Shaping a minibinder against the CHD1L macro domain

The target is the macro domain of human chromodomain-helicase-DNA-binding protein 1-like (CHD1L).

Target sequence: SAELDYQDPDATSLKYVSGDVTHPQAGAEDALIVHCVDDSGHWGRGGLFTALEKRSAEPRKIYELAGKMKDLSLGGVLLFPVDDKESRNKGQDLLALIVAQHRDRSNVLSGIKMAALEEGLKKIFLAAKKKKASVHLPRIGHATKGFNWYGTERLIRKHLAARGIPTYIYYFPRSKSAVLHSQSSSSSSRQLVP

Starting minibinder sequence: REREREREREREREFRRRQRELLRYLGKEYERRAPGWTEKDRKEFADLFFQIAPGDREEVEELARRMDALLRRLR

This is the structural model for those sequences.
């Protein structure tokens, strides 16, 4: 039918990277940094929330503003630029916050709502395609109730990597006991300590 | 010539800085003024704000004009 149709899905390609997702390296291209948040409008503590705040005060302010605006619905995505002074590429870094968790009246945080995650990833695909950007994600959900990395990675691959978006999953090189076989998801994840 | 590409990159970086500054200004305006607005007006502001945030230069210029018109209409 058309052109050269044969692509190895791994060549297109979801890659595992040891490092800090808040400082992606995308060369001359734009980079979308993905973080999953809840629908409460109250910025989290620890982990990626803390790392993002160390890079810039703006993500917290914008997220909390969206809460005040009642603009935090499951499956929604907030997309906005982050400060360039700590960027490690020539392109623009953007933060994409997927509203993928619900916080109930008792302040109990849900696990990742997989339908909301999928809806958010579809929106991220459109944004990454428009900006010709790579997408940089943490191990979404690894510290949440009902952590399901195989289902989550499948959605990331389905909506991003398999559709031609350069896609990078970031993991910490330390606490292996907190990682459900992330290193078993692909041998490329151990690529590459110079 | 590479010089033209370098000047275009510098113009793009300056645009991105101004875009972030605009978002900060607009966020402060919302917090200061929005309690006095209708729900419809608050939603119109939010929609424009989050269209400006990821926008390219041409998009932001148009959206910023629409936002300015909105803010002039509001008390």
């Amino acid at each position: 039918s058309a052109e050269l149709d044969y692509q190895d899905p791994d060549a297109t390609s979801l890659k595992y990277v040891s490092g800090d997702v808040t400082h992606p390296q995308a060369g001359a291209e734009d980079a979308l940094i993905v973080h999953c948040v809840d629908d409460s409008g109250h910025w989290g503590r620890g982990g990626l929330f803390t790392a993002l705040e160390k890079r810039s005060a703006e993500p917290r302010k914008i997220y909390e503003l969206a809460g005040k605006m009642k603009d935090l619905s499951l499956g929604g995505v907030l997309l906005f630029p982050v400060d360039d002074k700590e960027s490690r590429n020539k392109g623009q870094d953007l933060l994409a916050l997927i509203v993928a968790q619900h916080r109930d009246r008792s302040n109990v945080l849900s696990g990742i709502k997989m339908a909301a995650l999928e809806e958010g990833l579809k929106k991220i695909f459109l944004a990454a395609k428009k900006k010709k950007a790579s997408v940089h994600l943490p191990r979404i959900g690894h510290a949440t109730k009902g952590f399901n990395w195989y289902g989550t990675e499948r959605l990331i691959r389905k909506h991003l990597a398999a559709r031609g978006i350069p896609t990078y999953i970031y993991y910490f090189p330390r606490s292996k006991s907190a990682v459900l076989h992330s290193q078993s998801s692909s041998s490329s994840s151990r690529q590459l300590v110079p | 010539r590479e010089r033209e590409r370098e000047r275009e990159r510098e113009r793009e970086r300056e645009f991105r800085r101004r875009q972030r500054e605009l978002l900060r200004y607009l966020g402060k305006e919302y917090e200061r003024r929005a309690p006095g607005w209708t729900e419809k007006d608050r939603k119109e502001f939010a929609d424009l704000f989050f269209q400006i945030a990821p926008g390219d230069r041409e998009e932001v210029e148009e959206l910023a004009r629409r936002m300015d018109a909105l803010l002039r209409r509001l008390r």

All structures here are computed models of binder and target together, and all binding outcomes are predictions drawn from them, not measurements.

What happens when the starting binder takes p.Arg20Ala/p.Phe45Ala? The pair is predicted to be strongly deleterious, and the starting design stays. Binder Arg20, in helix 1, originally lies against target Pro81 and Asp83 and forms a salt bridge with Asp84, while binder Phe45, in helix 2, rests on target Met69. With both cut back to methyl groups, the binder cannot be placed reliably. Either loss could be responsible.

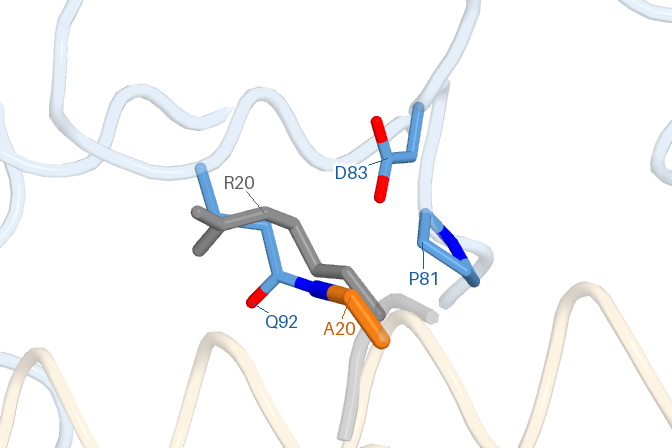
The p.Arg20Ala site near target Pro81, Asp83 and Gln92, with the old binder overlaid on the new pose, the old side chain gray, the new orange and target residues blue. Here and below, any dashes link polar atoms that lie close in one sampled model; only those that persist from model to model count as bonds in the text.

How does p.Glu12Asn/p.Gly36Arg fare? It is predicted to be slightly beneficial and becomes the best design so far. Neither helix 1 position holds a steady target contact before or after. Arginine generally suits a helix better than glycine, but the contacts do not explain the gain.

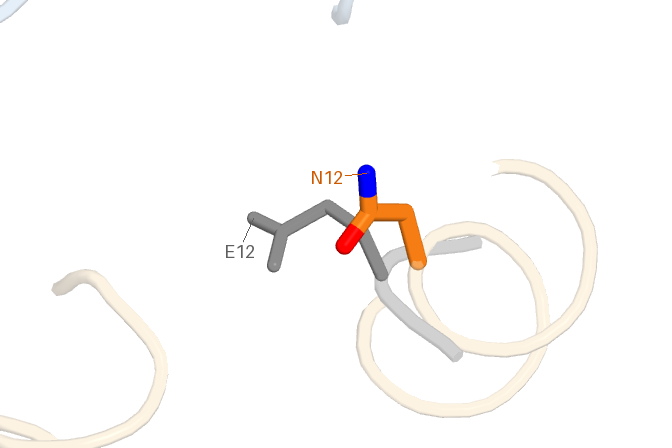
The binder at p.Glu12Asn, with no target residue close enough to draw.

Does p.Thr38Ser/p.Arg65Lys make a difference? The prediction is neutral, and neither change is kept. These are conservative swaps in a binder loop and helix 3, at positions that do not engage the target.

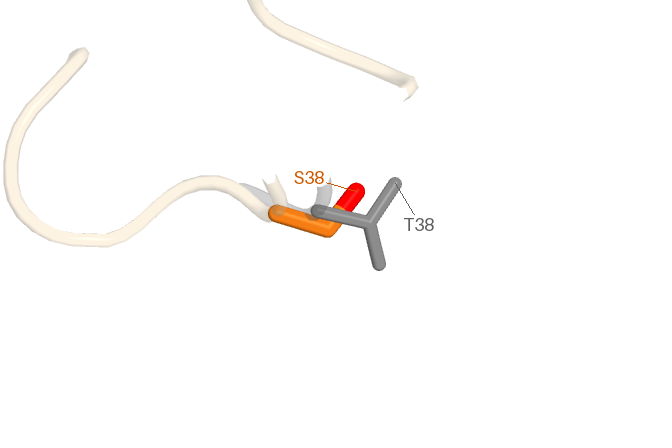
The binder at p.Thr38Ser, with no target residue in range.

What comes of p.Arg16Tyr/p.Gln19Tyr/p.Ala46Arg? This mutant is predicted to be deleterious and is dropped. In binder helix 1, Tyr16 meets target Pro81, Gln92 and Leu94 and hydrogen-bonds to Lys131, while binder Tyr19 leans on target Pro81. In helix 2, Arg46 reaches target Asp71 and the Met69 backbone. However, binder Arg16's salt bridge to target Asp84 disappears, and binder Leu23 leaves target Pro81. Those losses may outweigh the added packing.

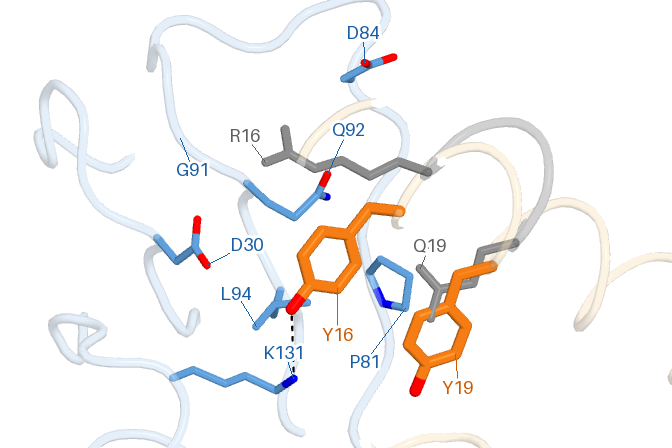
The p.Arg16Tyr/p.Gln19Tyr sites with target Pro81, Asp84, Gln92, Leu94 and Lys131.

What about p.Arg16Gln/p.Pro54Trp? It is predicted to be neutral and is not carried forward. Binder Gln16 gives up the bridge to target Asp84 but hydrogen-bonds to Gln92, and binder Arg17 picks up a bridge to that aspartate. In helix 2, Trp54 extends beyond proline's packing on target Leu79 to Leu32, Phe80, Leu94, Ala127 and Lys131. A large ring suits this mostly hydrophobic patch, yet any gain may be offset, since binder Glu31 loses its bridge to target Lys68.

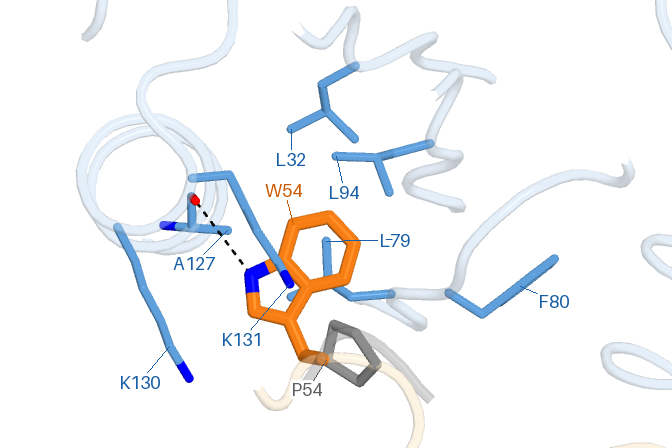
The p.Pro54Trp site among target Leu32, Leu79, Phe80, Leu94 and Ala127.

How does the binder respond to p.Arg16Val/p.Glu61Pro? The predicted effect is deleterious, so the mutant is set aside. Binder Val16 touches target Pro81 and Gln92 but cannot pair with Asp84, and binder Leu23 again leaves target Pro81. Position 61, in helix 3, has no steady target contact, so valine is the likelier cause, although proline can disturb a helix.

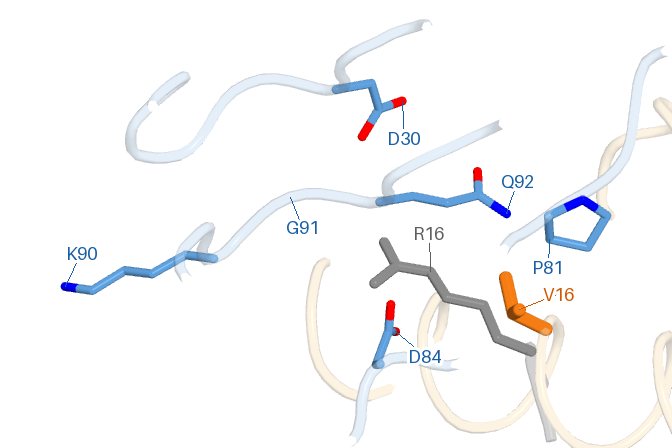
The p.Arg16Val site with target Pro81, Asp84 and Gln92.

And if the changes are p.Tyr25Glu/p.Glu61Pro? This pair is predicted to be slightly beneficial, and both join the best design so far. Neither binder position, in helix 1 or helix 3, engages the target, so the contacts leave the gain unexplained. Pro61 appears tolerable, which strengthens the suspicion of Val16 in the previous mutant.

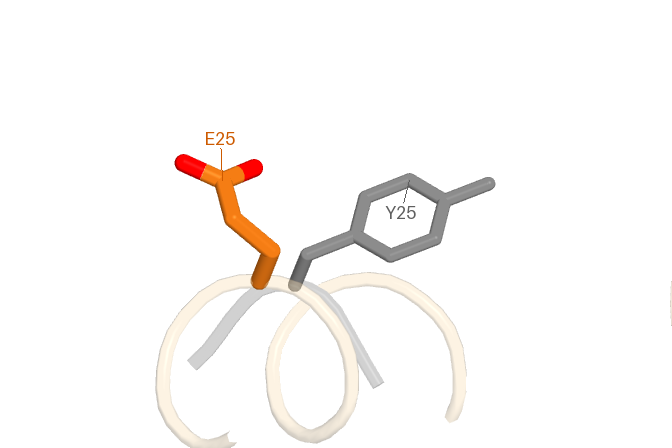
The binder at p.Tyr25Glu, with no target residue nearby.

What does p.Lys28Asp/p.Ala34Ser/p.Met67Ala do? It is predicted to be beneficial, and all three changes are kept. Binder positions 28 and 34 in helix 1 and 67 in helix 3 make no lasting target contact. Elsewhere, binder Asp47 no longer sits near the like charge of target Asp71, while binder Phe50 loses target Ile62. Less repulsion might help, but no single change can be credited.

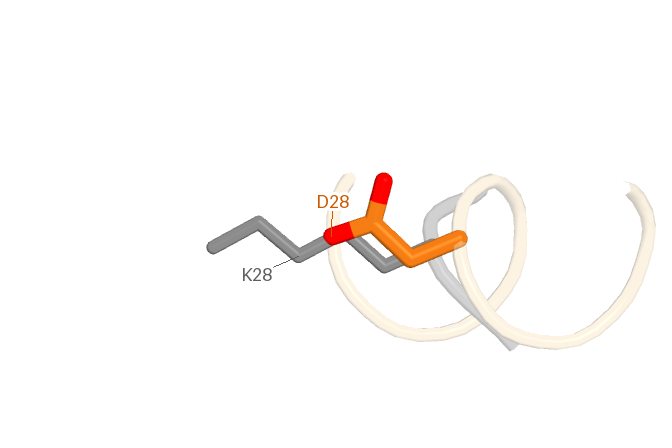
The binder at p.Lys28Asp, with no target residue within drawing distance.

Where does p.Tyr30Trp/p.Phe45Lys lead? The prediction is strongly deleterious, and the mutant is discarded. Beforehand, Tyr30 in binder helix 1 covers target Leu65 and Met69, and binder Phe45 shares that methionine. Afterward, no dependable binding arrangement emerges. A charged lysine probably suits this hydrophobic surface poorly, and the larger tryptophan may crowd it.

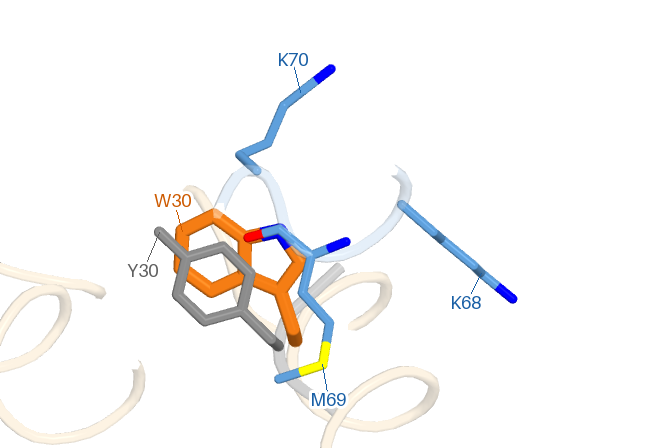
The p.Tyr30Trp site near target Lys68, Met69 and Lys70, with the old binder overlaid on the new pose.

What is the effect of p.Glu31Ile/p.Asp56Lys? It is predicted to be strongly deleterious and is rejected. In binder helix 1, Ile31 keeps the contact with target Leu65 but loses glutamate's salt bridge to Lys68. The binder's loop residue Asp56 pairs with target Lys130 and Lys131, whereas its replacement only rests against Lys130 and bonds to its backbone. The binder shifts, plausibly because these target lysines have lost acidic partners.

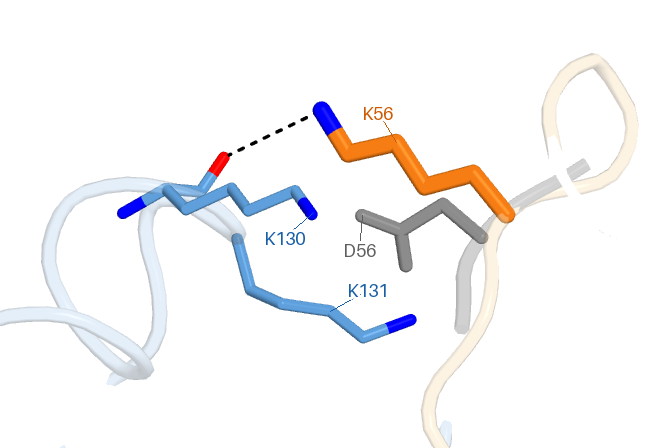
The p.Asp56Lys site beside target Lys130 and Lys131.

How does p.Arg20Trp/p.Phe45Gln/p.Pro54Gln turn out? Predicted to be strongly deleterious, it is not retained. In the best design so far, binder Arg20 bridges to target Glu58 and hydrogen-bonds to the Val82 backbone. Trp20 does neither, lying instead on target Lys61, Ile62 and Leu65 as the binder moves. Binder Gln45 bonds to target Asp71, and binder Gln54 pairs backbones with target Leu79. These bonds apparently cannot make up for what is removed.

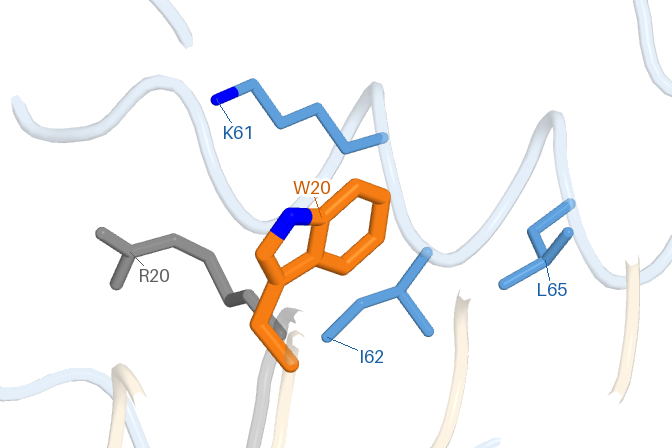
The p.Arg20Trp site near target Lys61, Ile62 and Leu65, with the old binder overlaid on the new pose.

What follows from p.Pro54Ala/p.Ala67Met? The pair is predicted to be slightly beneficial and becomes the best design so far. Unlike proline, alanine has a backbone NH to donate, and binder Ala54 gains a backbone hydrogen bond with target strand residue Leu79 while keeping the earlier contacts. That is a plausible source of the gain, though the restored binder Met67, away from the interface, may contribute. Binder Phe50 also regains target Ile62, and binder Asp47 again nears target Asp71.

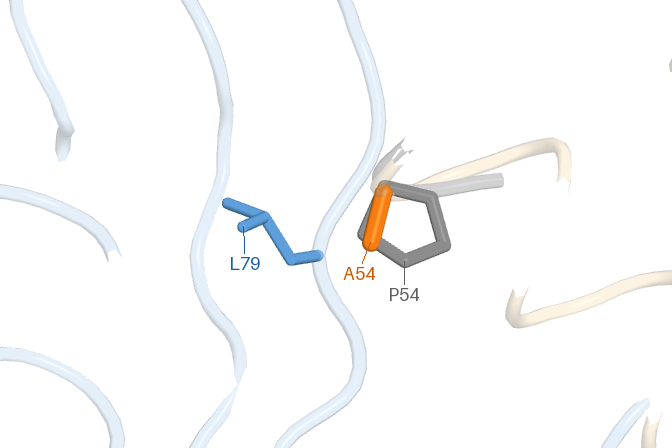
The p.Pro54Ala site beside target Leu79.

Does p.Arg17Lys/p.Ala54Gly alter the picture? It is predicted to be neutral, so Arg17 and Ala54 stay. Binder position 17, in helix 1, has no steady partner here. Binder Gly54 loses the packing on target Leu79, but its backbone still bonds to Leu79 and Lys131, suggesting that the methyl group matters little.

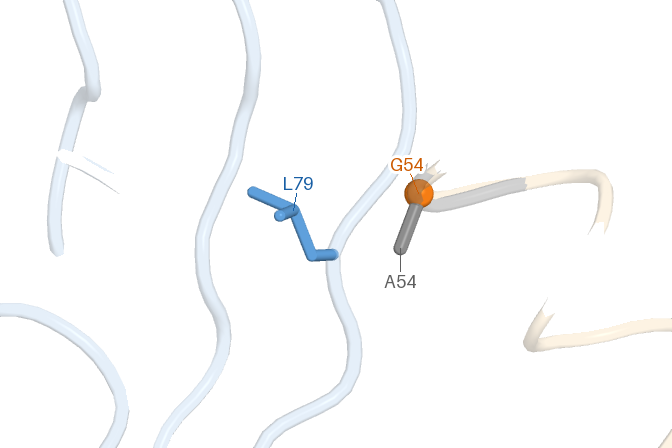
The p.Ala54Gly site beside target Leu79.

What happens with p.Arg13Tyr/p.Ala54Ile? The result is predicted to be strongly deleterious, and neither change survives. The binder docks differently. In its helix 1, Arg13's contacts with target Gln92 and the Lys90 backbone give way to tyrosine contacts with target Glu86 and Arg88. Binder Ile54 abandons target Leu79 for Ala127, Lys130 and Lys131. The branched side chain may hinder backbone pairing, but losing Arg13 could also drive the move.

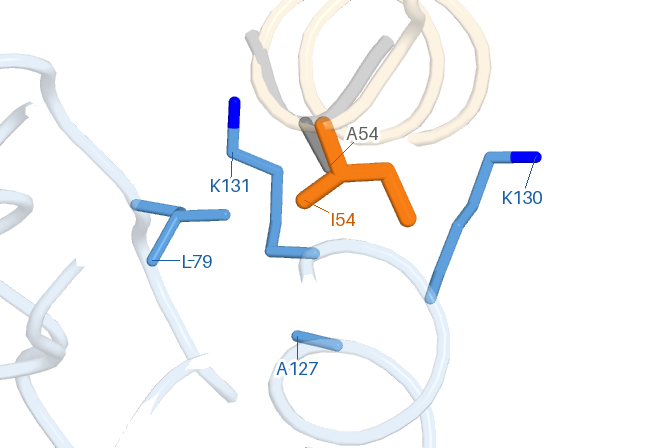
The p.Ala54Ile site with target Leu79, Ala127, Lys130 and Lys131, the old binder overlaid on the new pose.

How does p.Arg17Lys/p.Ala46Pro compare? Its predicted effect is neutral, and it is not adopted. Binder Lys17 again finds no steady partner, while binder Pro46 keeps alanine's contact with target Met69 and adds Asp71. Binder Phe50 slips off that methionine. Proline often disrupts helices, but this spot in helix 2 seems to tolerate it.

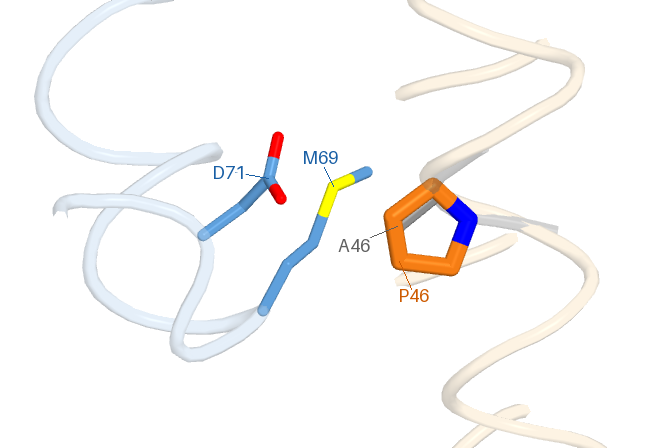
The p.Ala46Pro site with target Met69 and Asp71.

What does p.Arg16Glu/p.Asp56Ser bring? It is predicted to be strongly deleterious and is left behind. Binder Glu16 still touches target Gln92 but puts negative charge near Asp30 and Asp84. Binder Ser56 only grazes target Lys131, where aspartate forms a salt bridge. New repulsion and lost attraction are both plausible causes.

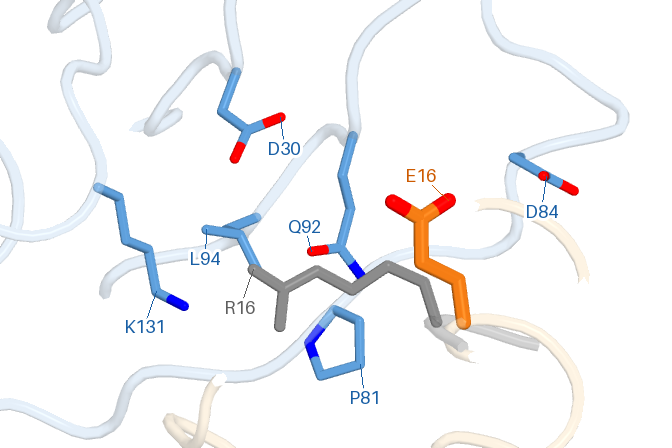
The p.Arg16Glu site with target Asp30, Asp84, Gln92 and Lys131.

How about p.Asn12Glu/p.Lys40Glu? The prediction is neutral, leaving the best design so far unchanged. Binder Asn12 only brushes target Asp30 and Gln92. Glutamate settles against the glutamine but brings like charge near the aspartate, and these effects may cancel. Binder position 40, in helix 2, stays out of steady contact.

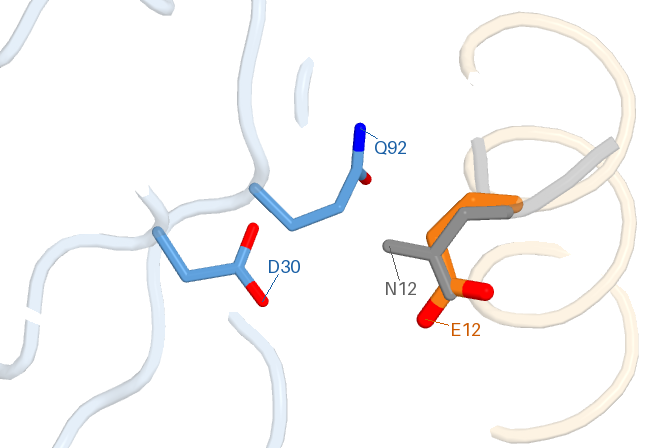
The p.Asn12Glu site with target Asp30 and Gln92.

What results from p.Arg20Asn/p.Arg24His? This helix 1 pair is predicted to be strongly deleterious and is dropped. Binder Arg20 now bridges to target Glu58 and Asp84, lies along Pro81 to Asp83 and bonds to the Val82 backbone. The shorter, uncharged asparagine keeps only Pro81. Binder His24 trades arginine's faint contact with target Glu58 for packing on Lys61. The lost Arg20 network is the likelier cause.

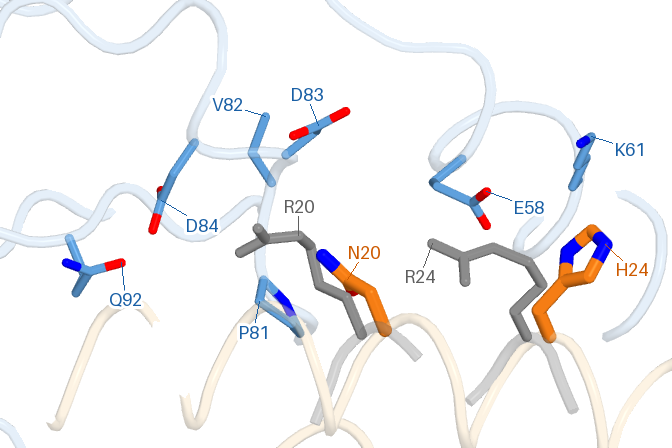
The p.Arg20Asn/p.Arg24His sites with target Glu58, Lys61, Pro81, Val82, Asp83 and Asp84.

How does p.Glu25Tyr/p.Arg36Gly/p.Ala54Gly fare? It is predicted to be neutral and is not kept. Binder positions 25 and 36 return to their starting residues, still without steady target contacts, and Gly54 again preserves the backbone bond with target Leu79. This suggests that Glu25 and Arg36 are not essential.

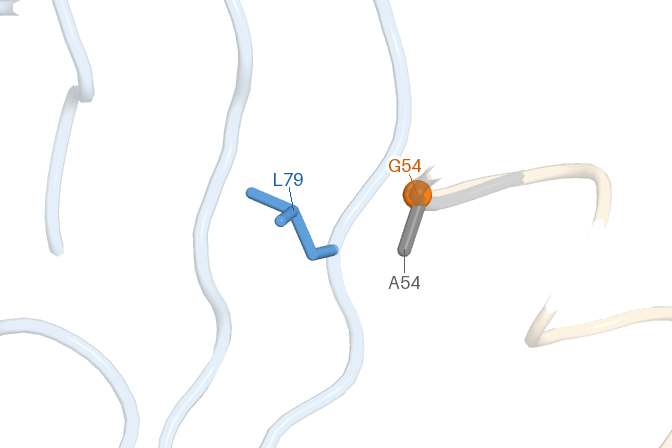
The p.Ala54Gly site in this mutant, with target Leu79.

The best design overall carries p.Glu12Asn/p.Tyr25Glu/p.Lys28Asp/p.Ala34Ser/p.Gly36Arg/p.Pro54Ala/p.Glu61Pro. Together these changes are predicted to be strongly beneficial relative to the start, and the interface is modeled with confidence. Most lie outside it, so direct contacts explain only part of the gain.

Final sequence: RERERERERERNREFRRRQRELLRELGDEYERRSPRWTEKDRKEFADLFFQIAAGDREEVPELARRMDALLRRLR

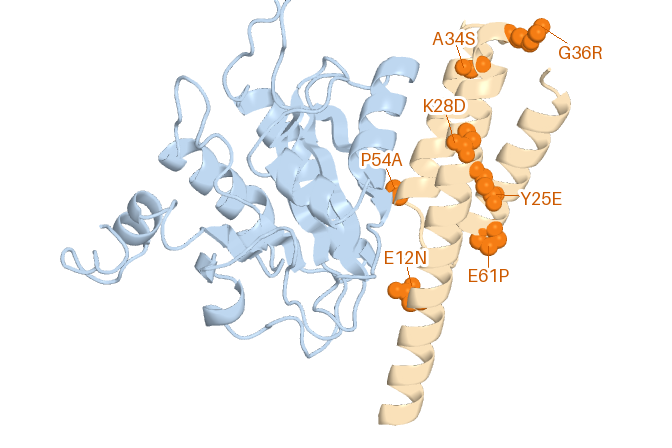
The whole final complex, with the target pale blue, the binder pale orange and side chains that differ from the start as orange spheres.

For this target, the predictions favor hydrophobic packing supported by matched charges. Binder Tyr30, Phe45, Ala46, Phe49 and Phe50 form a mostly aromatic cover over the target helix around Leu65 and Met69. On the target's strand, Pro81 takes binder Gln19 and Leu23, and Phe80 takes binder Ala53. At binder position 54, alanine or glycine allows backbone pairing with target Leu79. Size alone is not the rule there, since a tryptophan mutant is predicted to be neutral, while those containing isoleucine or glutamine fare badly.

Around this core, the predictions favor a long, positive arginine at binder position 20, reaching target Glu58 and Asp84. They also favor keeping binder Arg13 by the target Lys90 backbone and a flexible hydrogen-bond donor, arginine or glutamine, at binder position 16. Acidic binder residues Glu31, Asp56 and Glu59 complement target Lys68, Lys131 and Lys130, respectively.

The predictions disfavor replacing binder Arg20 or Phe45, removing the acids that face those lysines, and placing an acid at binder position 16. Each warning comes from changes made in combination, so the role of any single residue remains an inference.